# Mutating a helical minibinder against a nucleotidyltransferase domain

The target is a nucleotidyltransferase domain-containing protein from Verrucomicrobiota, and the sequence used may be just one domain of it. Its binding site combines strands, neighbouring loops and a short stretch of helix.

Target sequence: MWDWLFQFIDPLERAGIPYALVGSVASSIYGEPRATNDLDVVIQIGANDAPRLLAAFPEKTFYVPPLDTIQTEAGRAHGAHLNVIALEGMTKADLYPLPADQRTWFERRRSIEVAGRKVWVAAPEAIILHKLLFHRESGGEKHLRDVRAMLATLGAELDRPWLDRELVRLGLALPLK

Starting binder, 67 residues: MAKKKKKKTKEELKEEFKEFLREARGEKDPDIQRLASMLLQALKMGDPEGFEKLMKEFKERRRKRRK

Modelled complex:
């Protein structure tokens, strides 16, 4: 399970690209563990970092989008997305260049030990916000299920004042039980 | 009565997908990323018919662009 995760994390760390795990892996860490084969990662890059990202994932072992695509996505204000595919295991990482308006969410990332190694994971409040945004766009019940599990598991450990302010600002609401 | 066709194995689809990825590296169209994700999903789900339909679309788009 965890070996495939490091297949994508190690290149990012060697390249010095700041990152935070989000999505199903992150919600599994904070909520109810479940099997997942997809990795979602927020990465802090600008368009000028595109050669560094491309070089981090050698084409012999990975598919990475071409340089121009990376530059374009890294320059977008929001909705930026890049996929990286490991050829041997046919695993995919979805990389999301950090939107400027989510910098404060990214700054709350935590260093968490996973399988004896430290990795950066988005703060649980940021994961909840990400999943609520994905749900608003896609309508998937899976995101709400993950949020409910995180709320149940973390309880009072959540920074509710911060989360509630962001929920109001974004016009979002926590799912009812 | 439809005539039965031999379906490609998962290993055959994996090799075809690797070839697609090598070719896709030269493509700048953002739709190529989405196509790559859809092909990977079809491969993981064991859907050779869906996979081949997507590959046909890719080859046709590439043929038009290279003219």
């Amino acid at each position: 399970m965890w070996d495939w995760l490091f297949q994508f994390i190690d290149p990012l760390e060697r390249a010095g690209i700041p990152y935070a795990l989000v999505g199903s892996v992150a919600s599994s860490i904070y909520g109810e563990p479940r099997a997942t084969n997809d990795l979602d990662v927020v990465i802090q890059i600008g368009a000028n970092d595109a050669p560094r990202l491309l070089a981090a994932f050698p084409e012999k072992t990975f598919y990475v989008p071409p340089l121009d695509t990376i530059q374009t996505e890294a320059g977008r204000a929001h909705g930026a997305h890049l996929n990286v595919i490991a050829l041997e295991g046919m695993t995919k990482a979805d990389l999301y260049p950090l939107p400027a308006d989510q910098r404060t969410w990214f700054e709350r990332r935590r260093s968490i030990e996973v399988a004896g190694r430290k990795v950066w994971v988005a703060a649980p409040e940021a994961i909840i916000l990400h999943k609520l945004l994905f749900h608003r766009e896609s309508g998937g019940e899976k995101h709400l299920r993950d949020v409910r599990a995180m709320l149940a598991t973390l309880g009072a450990e959540l920074d509710r004042p911060w989360l509630d302010r962001e929920l109001v600002r974004l016009g979002l609401a926590l799912p009812l039980k | 009565m439809a005539k039965k066709k031999k379906k490609k194995t998962k290993e055959e689809l994996k090799e075809e997908f690797k070839e697609f990825l090598r070719e896709a590296r030269g493509e700048k169209d953002p739709d190529i990323q989405r196509l790559a994700s859809m092909l990977l999903q079809a491969l993981k789900m064991g859907d050779p018919e869906g996979f081949e339909k997507l590959m046909k679309e890719f080859k046709e788009r590439r043929r038009k662009r290279r003219k």

All structures and outcomes here were computed, and none was measured. Each candidate was made from, and compared with, the best design so far, called the parent. Residues belong to the binder unless marked as the target's.

At the start, the first helix lay against target Tyr63, Ile85 and Met90, with Arg25 reaching target Glu59 and Phe62. The second helix met target Asn83, Met90 and Lys92.

## L21F/E27D/Q33F

L21F/E27D/Q33F made a far poorer predicted binder. In the parent, Leu21 rested on target Tyr63 and Ile85, loop residue Glu27 grazed target Pro66, and Gln33 hydrogen-bonded to the backbone of target His81 and Asn83. The candidate could not be placed reliably. Two new rings may have crowded the interface, and phenylalanine lacks glutamine's hydrogen-bonding amide.

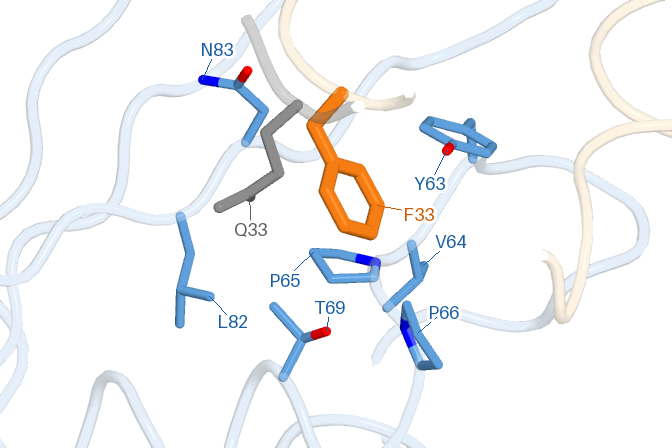
Q33F near target Tyr63, Pro65 and Asn83, with the old side chain gray, the new one orange and target residues blue. Here and below, any dashes link polar atoms that lie close in one sampled model; only those that persist from model to model count as bonds in the text.

## K28S

With K28S, the modelled interaction got stronger. Lys28, in the loop between the first two helices, had formed a salt bridge with target Asp68, and serine replaced it with a hydrogen bond. A short side chain may engage this carboxylate with less loss of freedom than a long, flexible one. The candidate became the parent.

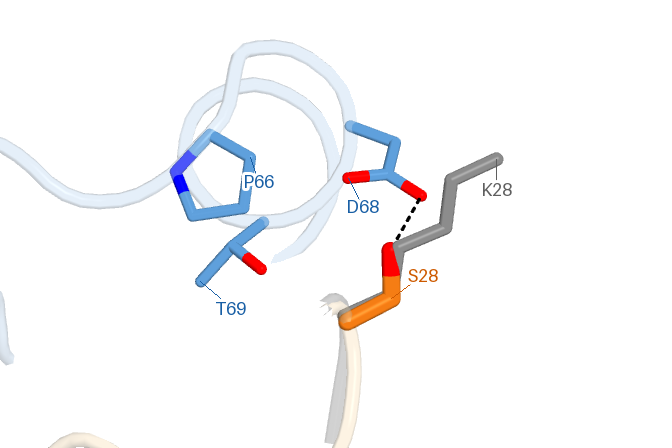
K28S beside target Pro66, Asp68 and Thr69.

## L43E

The modelled interface deteriorated sharply with L43E. Leu43, on the second helix, had packed against target Met90, whereas glutamate hardly reached it. A carboxylate is probably a poor neighbour for this nonpolar side chain, since it prefers to stay hydrated.

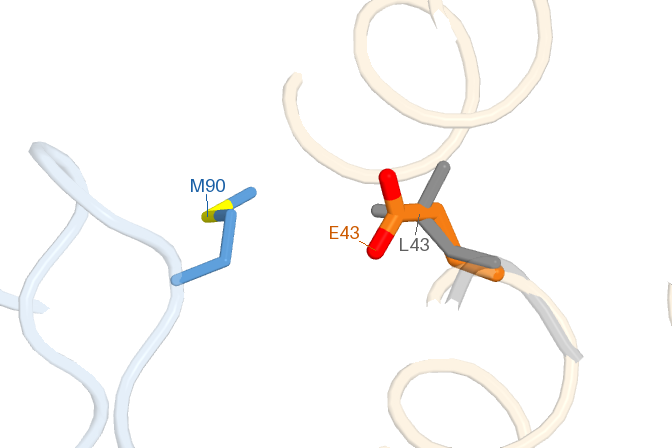
L43E next to target Met90.

## Q33E/S37V/G50E

Q33E/S37V/G50E was predicted to be deleterious. Glu33 still hydrogen-bonded to target Asn83 but lost the bond to the target's His81 backbone. Val37 packed on target Asn83 and Lys92, which serine had only brushed, and position 50, on the third helix, made no lasting contact. Lys44 also lost its bond to the target's Met90 backbone. The extra packing may not have repaid the lost bonds.

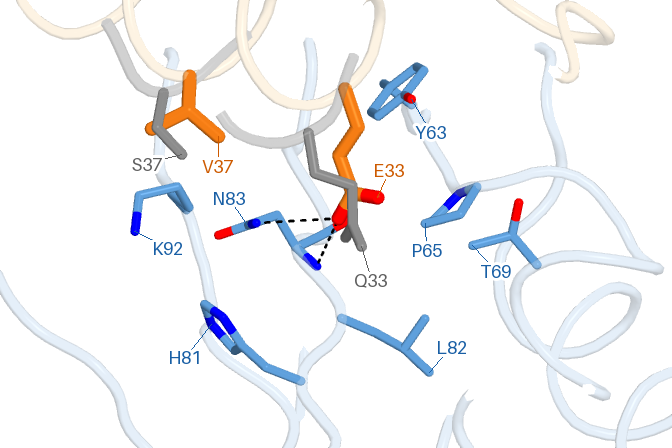
Q33E and S37V with target Tyr63, Pro65, His81, Asn83 and Lys92.

## F17T/R25V/L40F

F17T/R25V/L40F gave a much poorer predicted binder. Phe17 and Leu40 had both covered target Ile85 and Met90, while Arg25 paired with target Glu59 and bonded to the backbone there and at target Phe62. No dependable pose emerged. Threonine offers less nonpolar surface and valine has no charge, but their effects cannot be separated from that of Phe40.

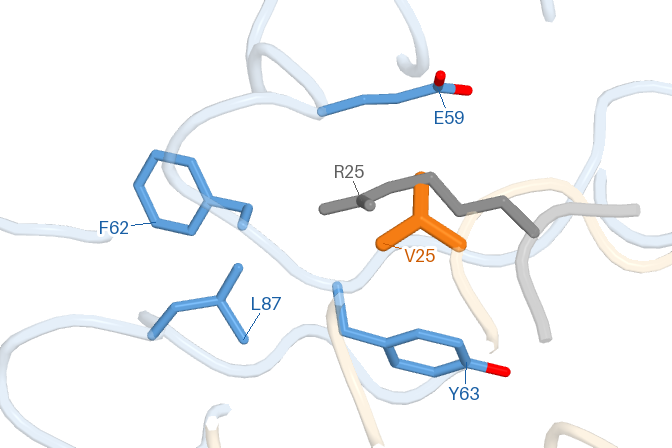
R25V near target Glu59, Phe62 and Tyr63.

## R25W/S28Y/K44Y

The modelled interaction became far weaker with R25W/S28Y/K44Y. Aromatic rings replaced three polar links: Arg25 to target Glu59 and Phe62, Ser28 to target Asp68, and Lys44 to the target's Met90 backbone. With no convincing pose to inspect, lost charge and added bulk are only possible explanations.

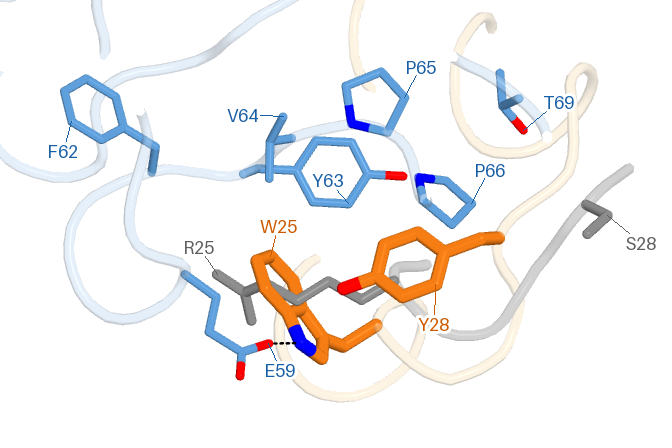
R25W and S28Y near target Glu59, Phe62, Tyr63 and Pro66.

## Q33S

Q33S alone was predicted to be deleterious. Serine kept the main-chain bond to target Asn83 and made another hydrogen bond to that residue, but lost the bond to target His81 and the packing on target Pro65 and Leu82. Polarity alone seems insufficient here, as glutamine also supplies reach.

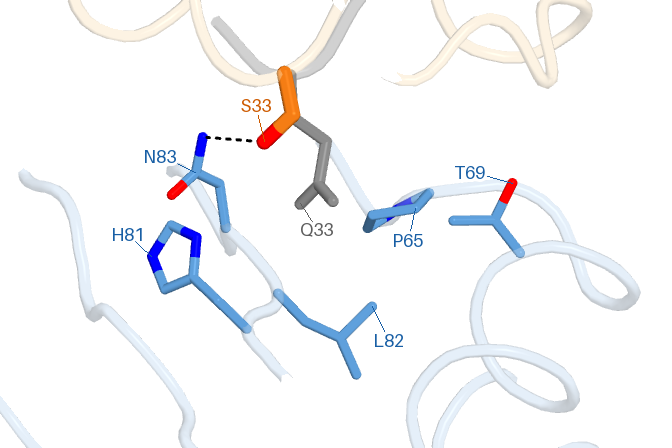
Q33S with target Pro65, His81, Leu82 and Asn83.

## Q33V/K44I

Q33V/K44I caused a large deterioration of the modelled interface. Both parent side chains had hydrogen-bonded to the target backbone, Gln33 at His81 and Asn83, and Lys44 at Met90. Neither branched, nonpolar replacement can do that, which may be why the candidate found no reliable placement.

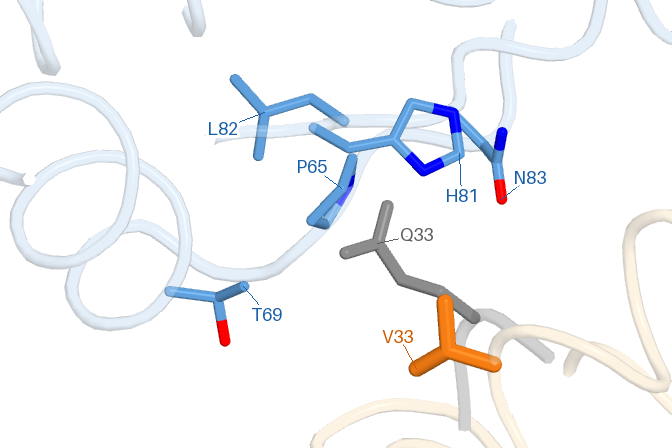
Q33V near target Pro65, His81 and Asn83.

## Q33M/L40Y

The Q33M/L40Y candidate was a far poorer predicted binder. Met33 packed on target Pro65, Thr69, Glu73 and Leu82, but retained only its main-chain bond to target Asn83. Tyr40 bonded to the target's Met90 backbone while giving up leucine's contact with target Ile85. Touching more residues evidently did not compensate, though either mutation could be responsible.

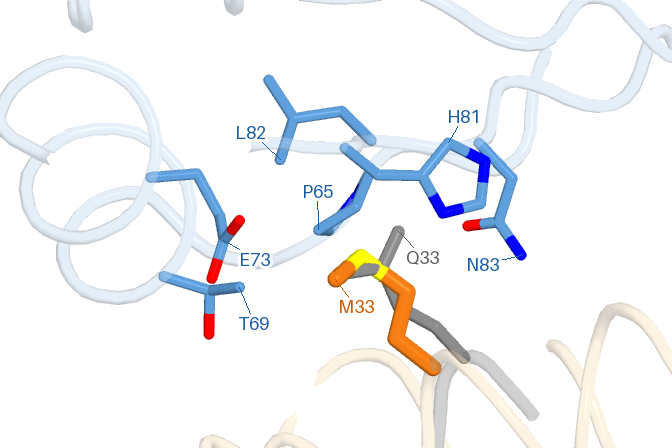
Q33M among target Pro65, Thr69, Glu73, Leu82 and Asn83.

## K18R/I32D/L40Y

With K18R/I32D/L40Y, the modelled interaction got weaker. Arg18 stayed on target Met90 and added a bond to the target's Leu87 backbone, while Asp32 lost isoleucine's faint contact with target Tyr63. Tyr40 again bonded to the target's Met90 backbone, but no longer packed on target Ile85 or Met90, and Lys44 lost its own backbone bond. Reduced nonpolar cover may have outweighed the new bonds.

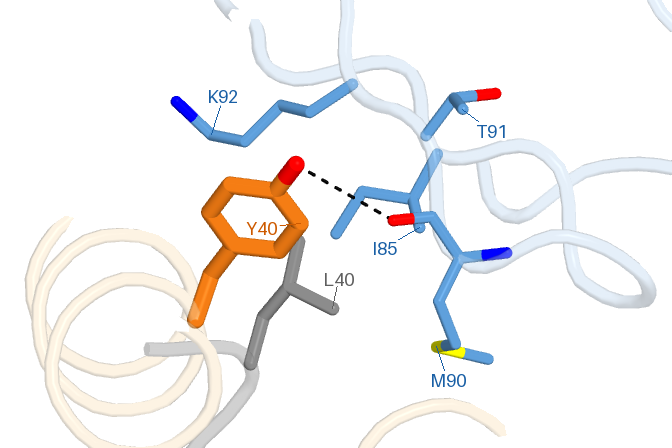
L40Y beside target Ile85, Met90, Thr91 and Lys92.

## L21F

On its own, L21F was predicted to be strongly deleterious. The ring packed on target Tyr63 and Ile85, where this parent's leucine touched Tyr63. However, Lys18 moved from target Met90 to Leu87 and Glu88, Arg25 lost its bond to the target's Glu59 backbone, and Ser28 released target Asp68. The larger residue apparently shifted the first helix. This mutation could also account for the first candidate's result.

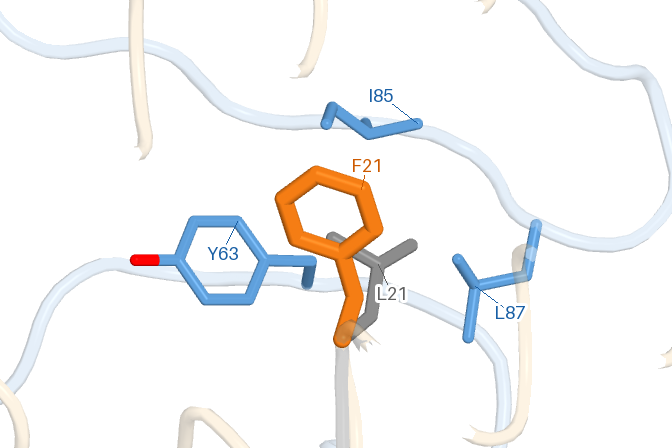
L21F against target Tyr63, Ile85 and Leu87.

## I32V

I32V was predicted to be neutral. Ile32, on the second helix, had only skimmed target Tyr63, and the shorter valine made no persistent contact. That marginal touch probably contributed little, and the parent was kept.

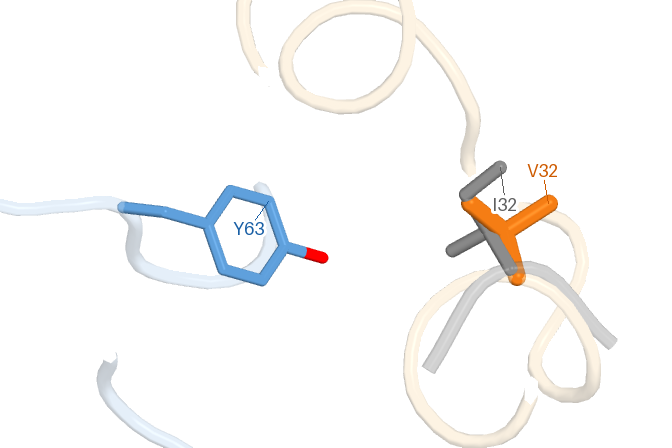
I32V near target Tyr63.

## E27M/L40H

The modelled interface improved with E27M/L40H. Met27, like glutamate, only grazed target Pro66. His40 traded packing on target Ile85 and Met90 for a bond to the Met90 backbone, and stayed against target Lys92. Gln33 switched its side-chain bonds from the target's His81 and Asn83 backbone to target Tyr63 and Asn83, while Lys44 exchanged its backbone bond for a salt bridge with target Asp38.

Tyr40 had made the same bond as His40, so that bond alone is an unlikely explanation. The smaller ring may fit better, but neither mutation was tested singly. Both were carried forward.

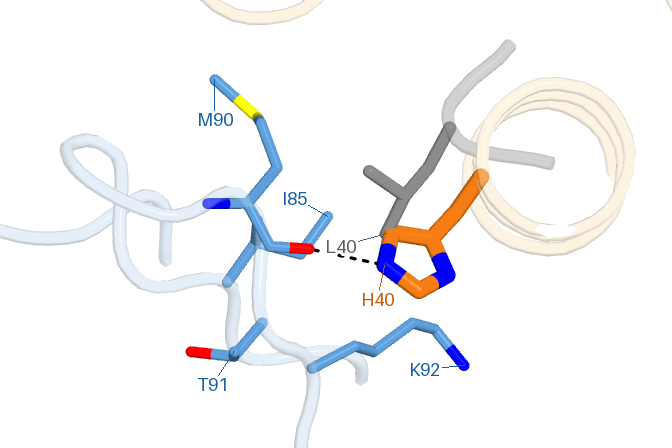
L40H beside target Ile85, Met90, Thr91 and Lys92.

## L21E/A24N

L21E/A24N left a much poorer predicted binder. Leu21 and Ala24, a helical turn apart, had both packed on target Tyr63, with Leu21 also reaching target Ile85. The candidate had no trustworthy pose, plausibly because polar groups are costly to bury against this patch.

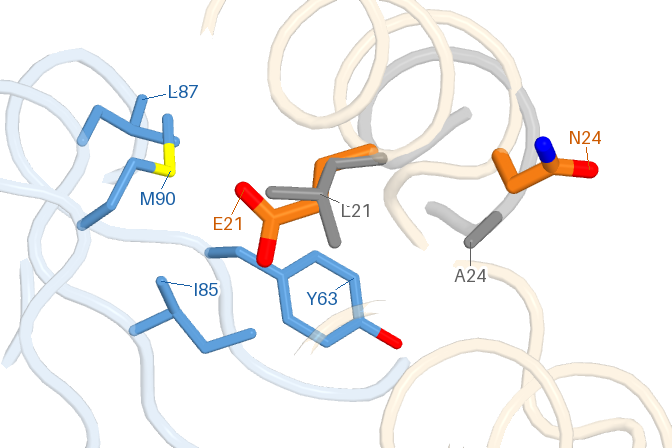
L21E and A24N, laid onto the parent's pose, near target Tyr63 and Ile85.

## K7N

K7N left the modelled interaction essentially unchanged. Position 7 lies in the lysine-rich loop before the first helix, and neither residue made steady contact with the target. The mutation was not retained.

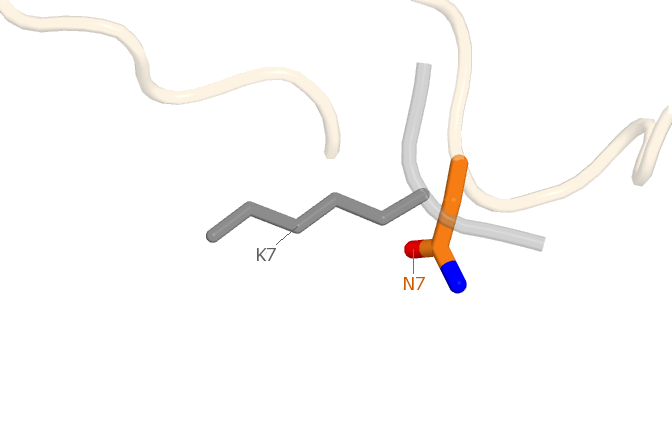
K7N, with no target residue close enough to be drawn.

## K14I/A36V/K56N

K14I/A36V/K56N was predicted to be beneficial. Ile14 packed on target Met90, which lysine had scarcely touched. Val36 packed on target Tyr63 and Asn83, where alanine had only brushed Asn83. Position 56, on the third helix, had no lasting contact before or after. Filling two small gaps is a plausible explanation, although no mutation was isolated. All three entered the new parent.

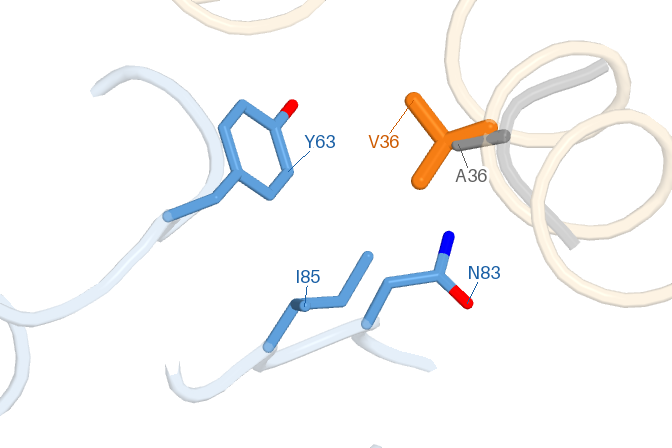
A36V with target Tyr63, Asn83 and Ile85.

## L21A/Q33M/S37V

The modelled interaction weakened with L21A/Q33M/S37V. Ala21 kept target Tyr63 but lost Ile85. Met33 packed on target Pro66 and Thr69 without glutamine's bonds to target Tyr63 and Asn83, and Val37 replaced serine's bond to target Asn83 with packing. Lys18 also left target Met90. Both the polar network and the nonpolar core appear to have suffered.

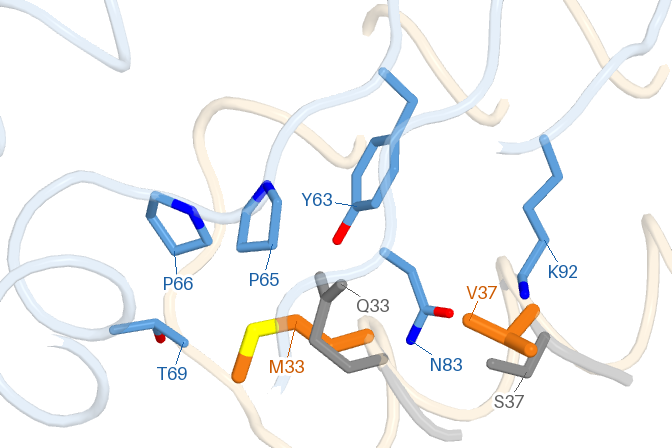
Q33M and S37V near target Tyr63, Pro66, Thr69 and Asn83, with the old binder laid onto the new pose.

## L21A/S37V

L21A/S37V also gave a poorer predicted binder, even with Gln33 retained. Again Ala21 missed target Ile85 and Val37 could not hydrogen-bond to target Asn83. Lys18 moved from target Met90 to Leu87, Arg25 lost its bond to the target's Glu59 backbone, and Gln33 released target Tyr63. Alanine may be too small to hold the helix in position, but Val37 could share the responsibility.

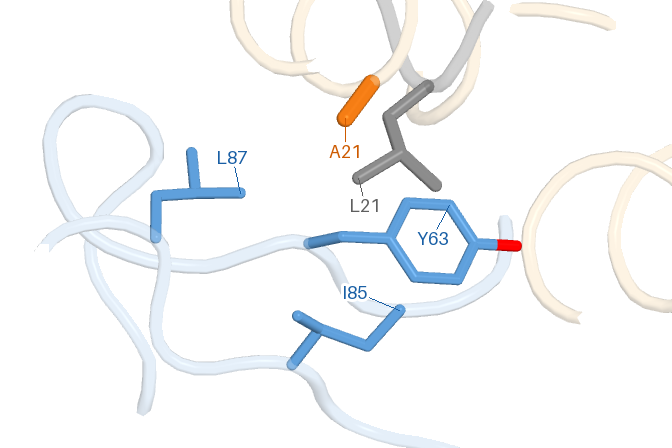
L21A near target Tyr63, Ile85 and Leu87.

## The final design

The best design carried K14I/E27M/K28S/A36V/L40H/K56N. It was a far better predicted binder than the start, with a confidently modelled interface.

Final sequence: MAKKKKKKTKEELIEEFKEFLREARGMSDPDIQRLVSMLHQALKMGDPEGFEKLMNEFKERRRKRRK

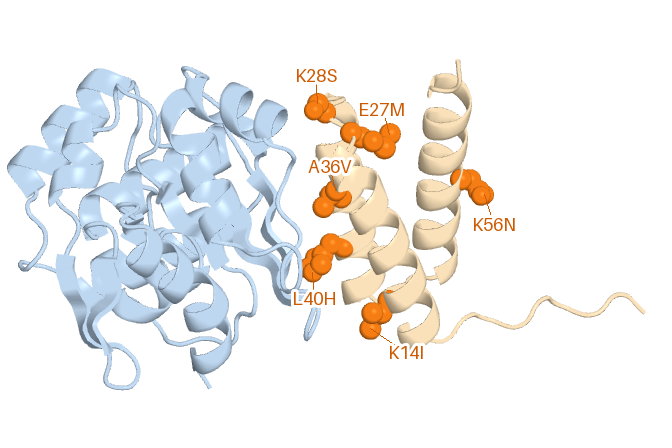
The final complex, with the target pale blue, the binder pale orange and the side chains that differ from the start as orange spheres.

## What this target wants from a binder

The predictions favor closely fitted nonpolar cover over target Tyr63, Ile85 and Met90. Ile14, Phe17, the aliphatic part of Lys18, and Leu43 surrounded Met90. Leu21, Ala24 and Val36 lay on Tyr63, with Phe17 and Leu21 also covering Ile85. Position 21 preferred leucine to every alternative tried.

Around this core, they favor polar side chains of suitable reach: Arg25 for the target backbone at Glu59 and Phe62, Gln33 for target Tyr63 and Asn83, Ser37 for target Asn83, His40 for the target's Met90 backbone, and Lys44 for target Asp38. Serine was preferred to lysine at 28, although its bond to target Asp68 was not among the final contacts.

The clearest changes to avoid, each tested singly, were phenylalanine at 21, glutamate at 43 and serine at 33. Combined mutations also argued, less directly, against any other replacement tried at 33, valine at 37, tyrosine or phenylalanine at 40, and removing the charge at 25 or 44.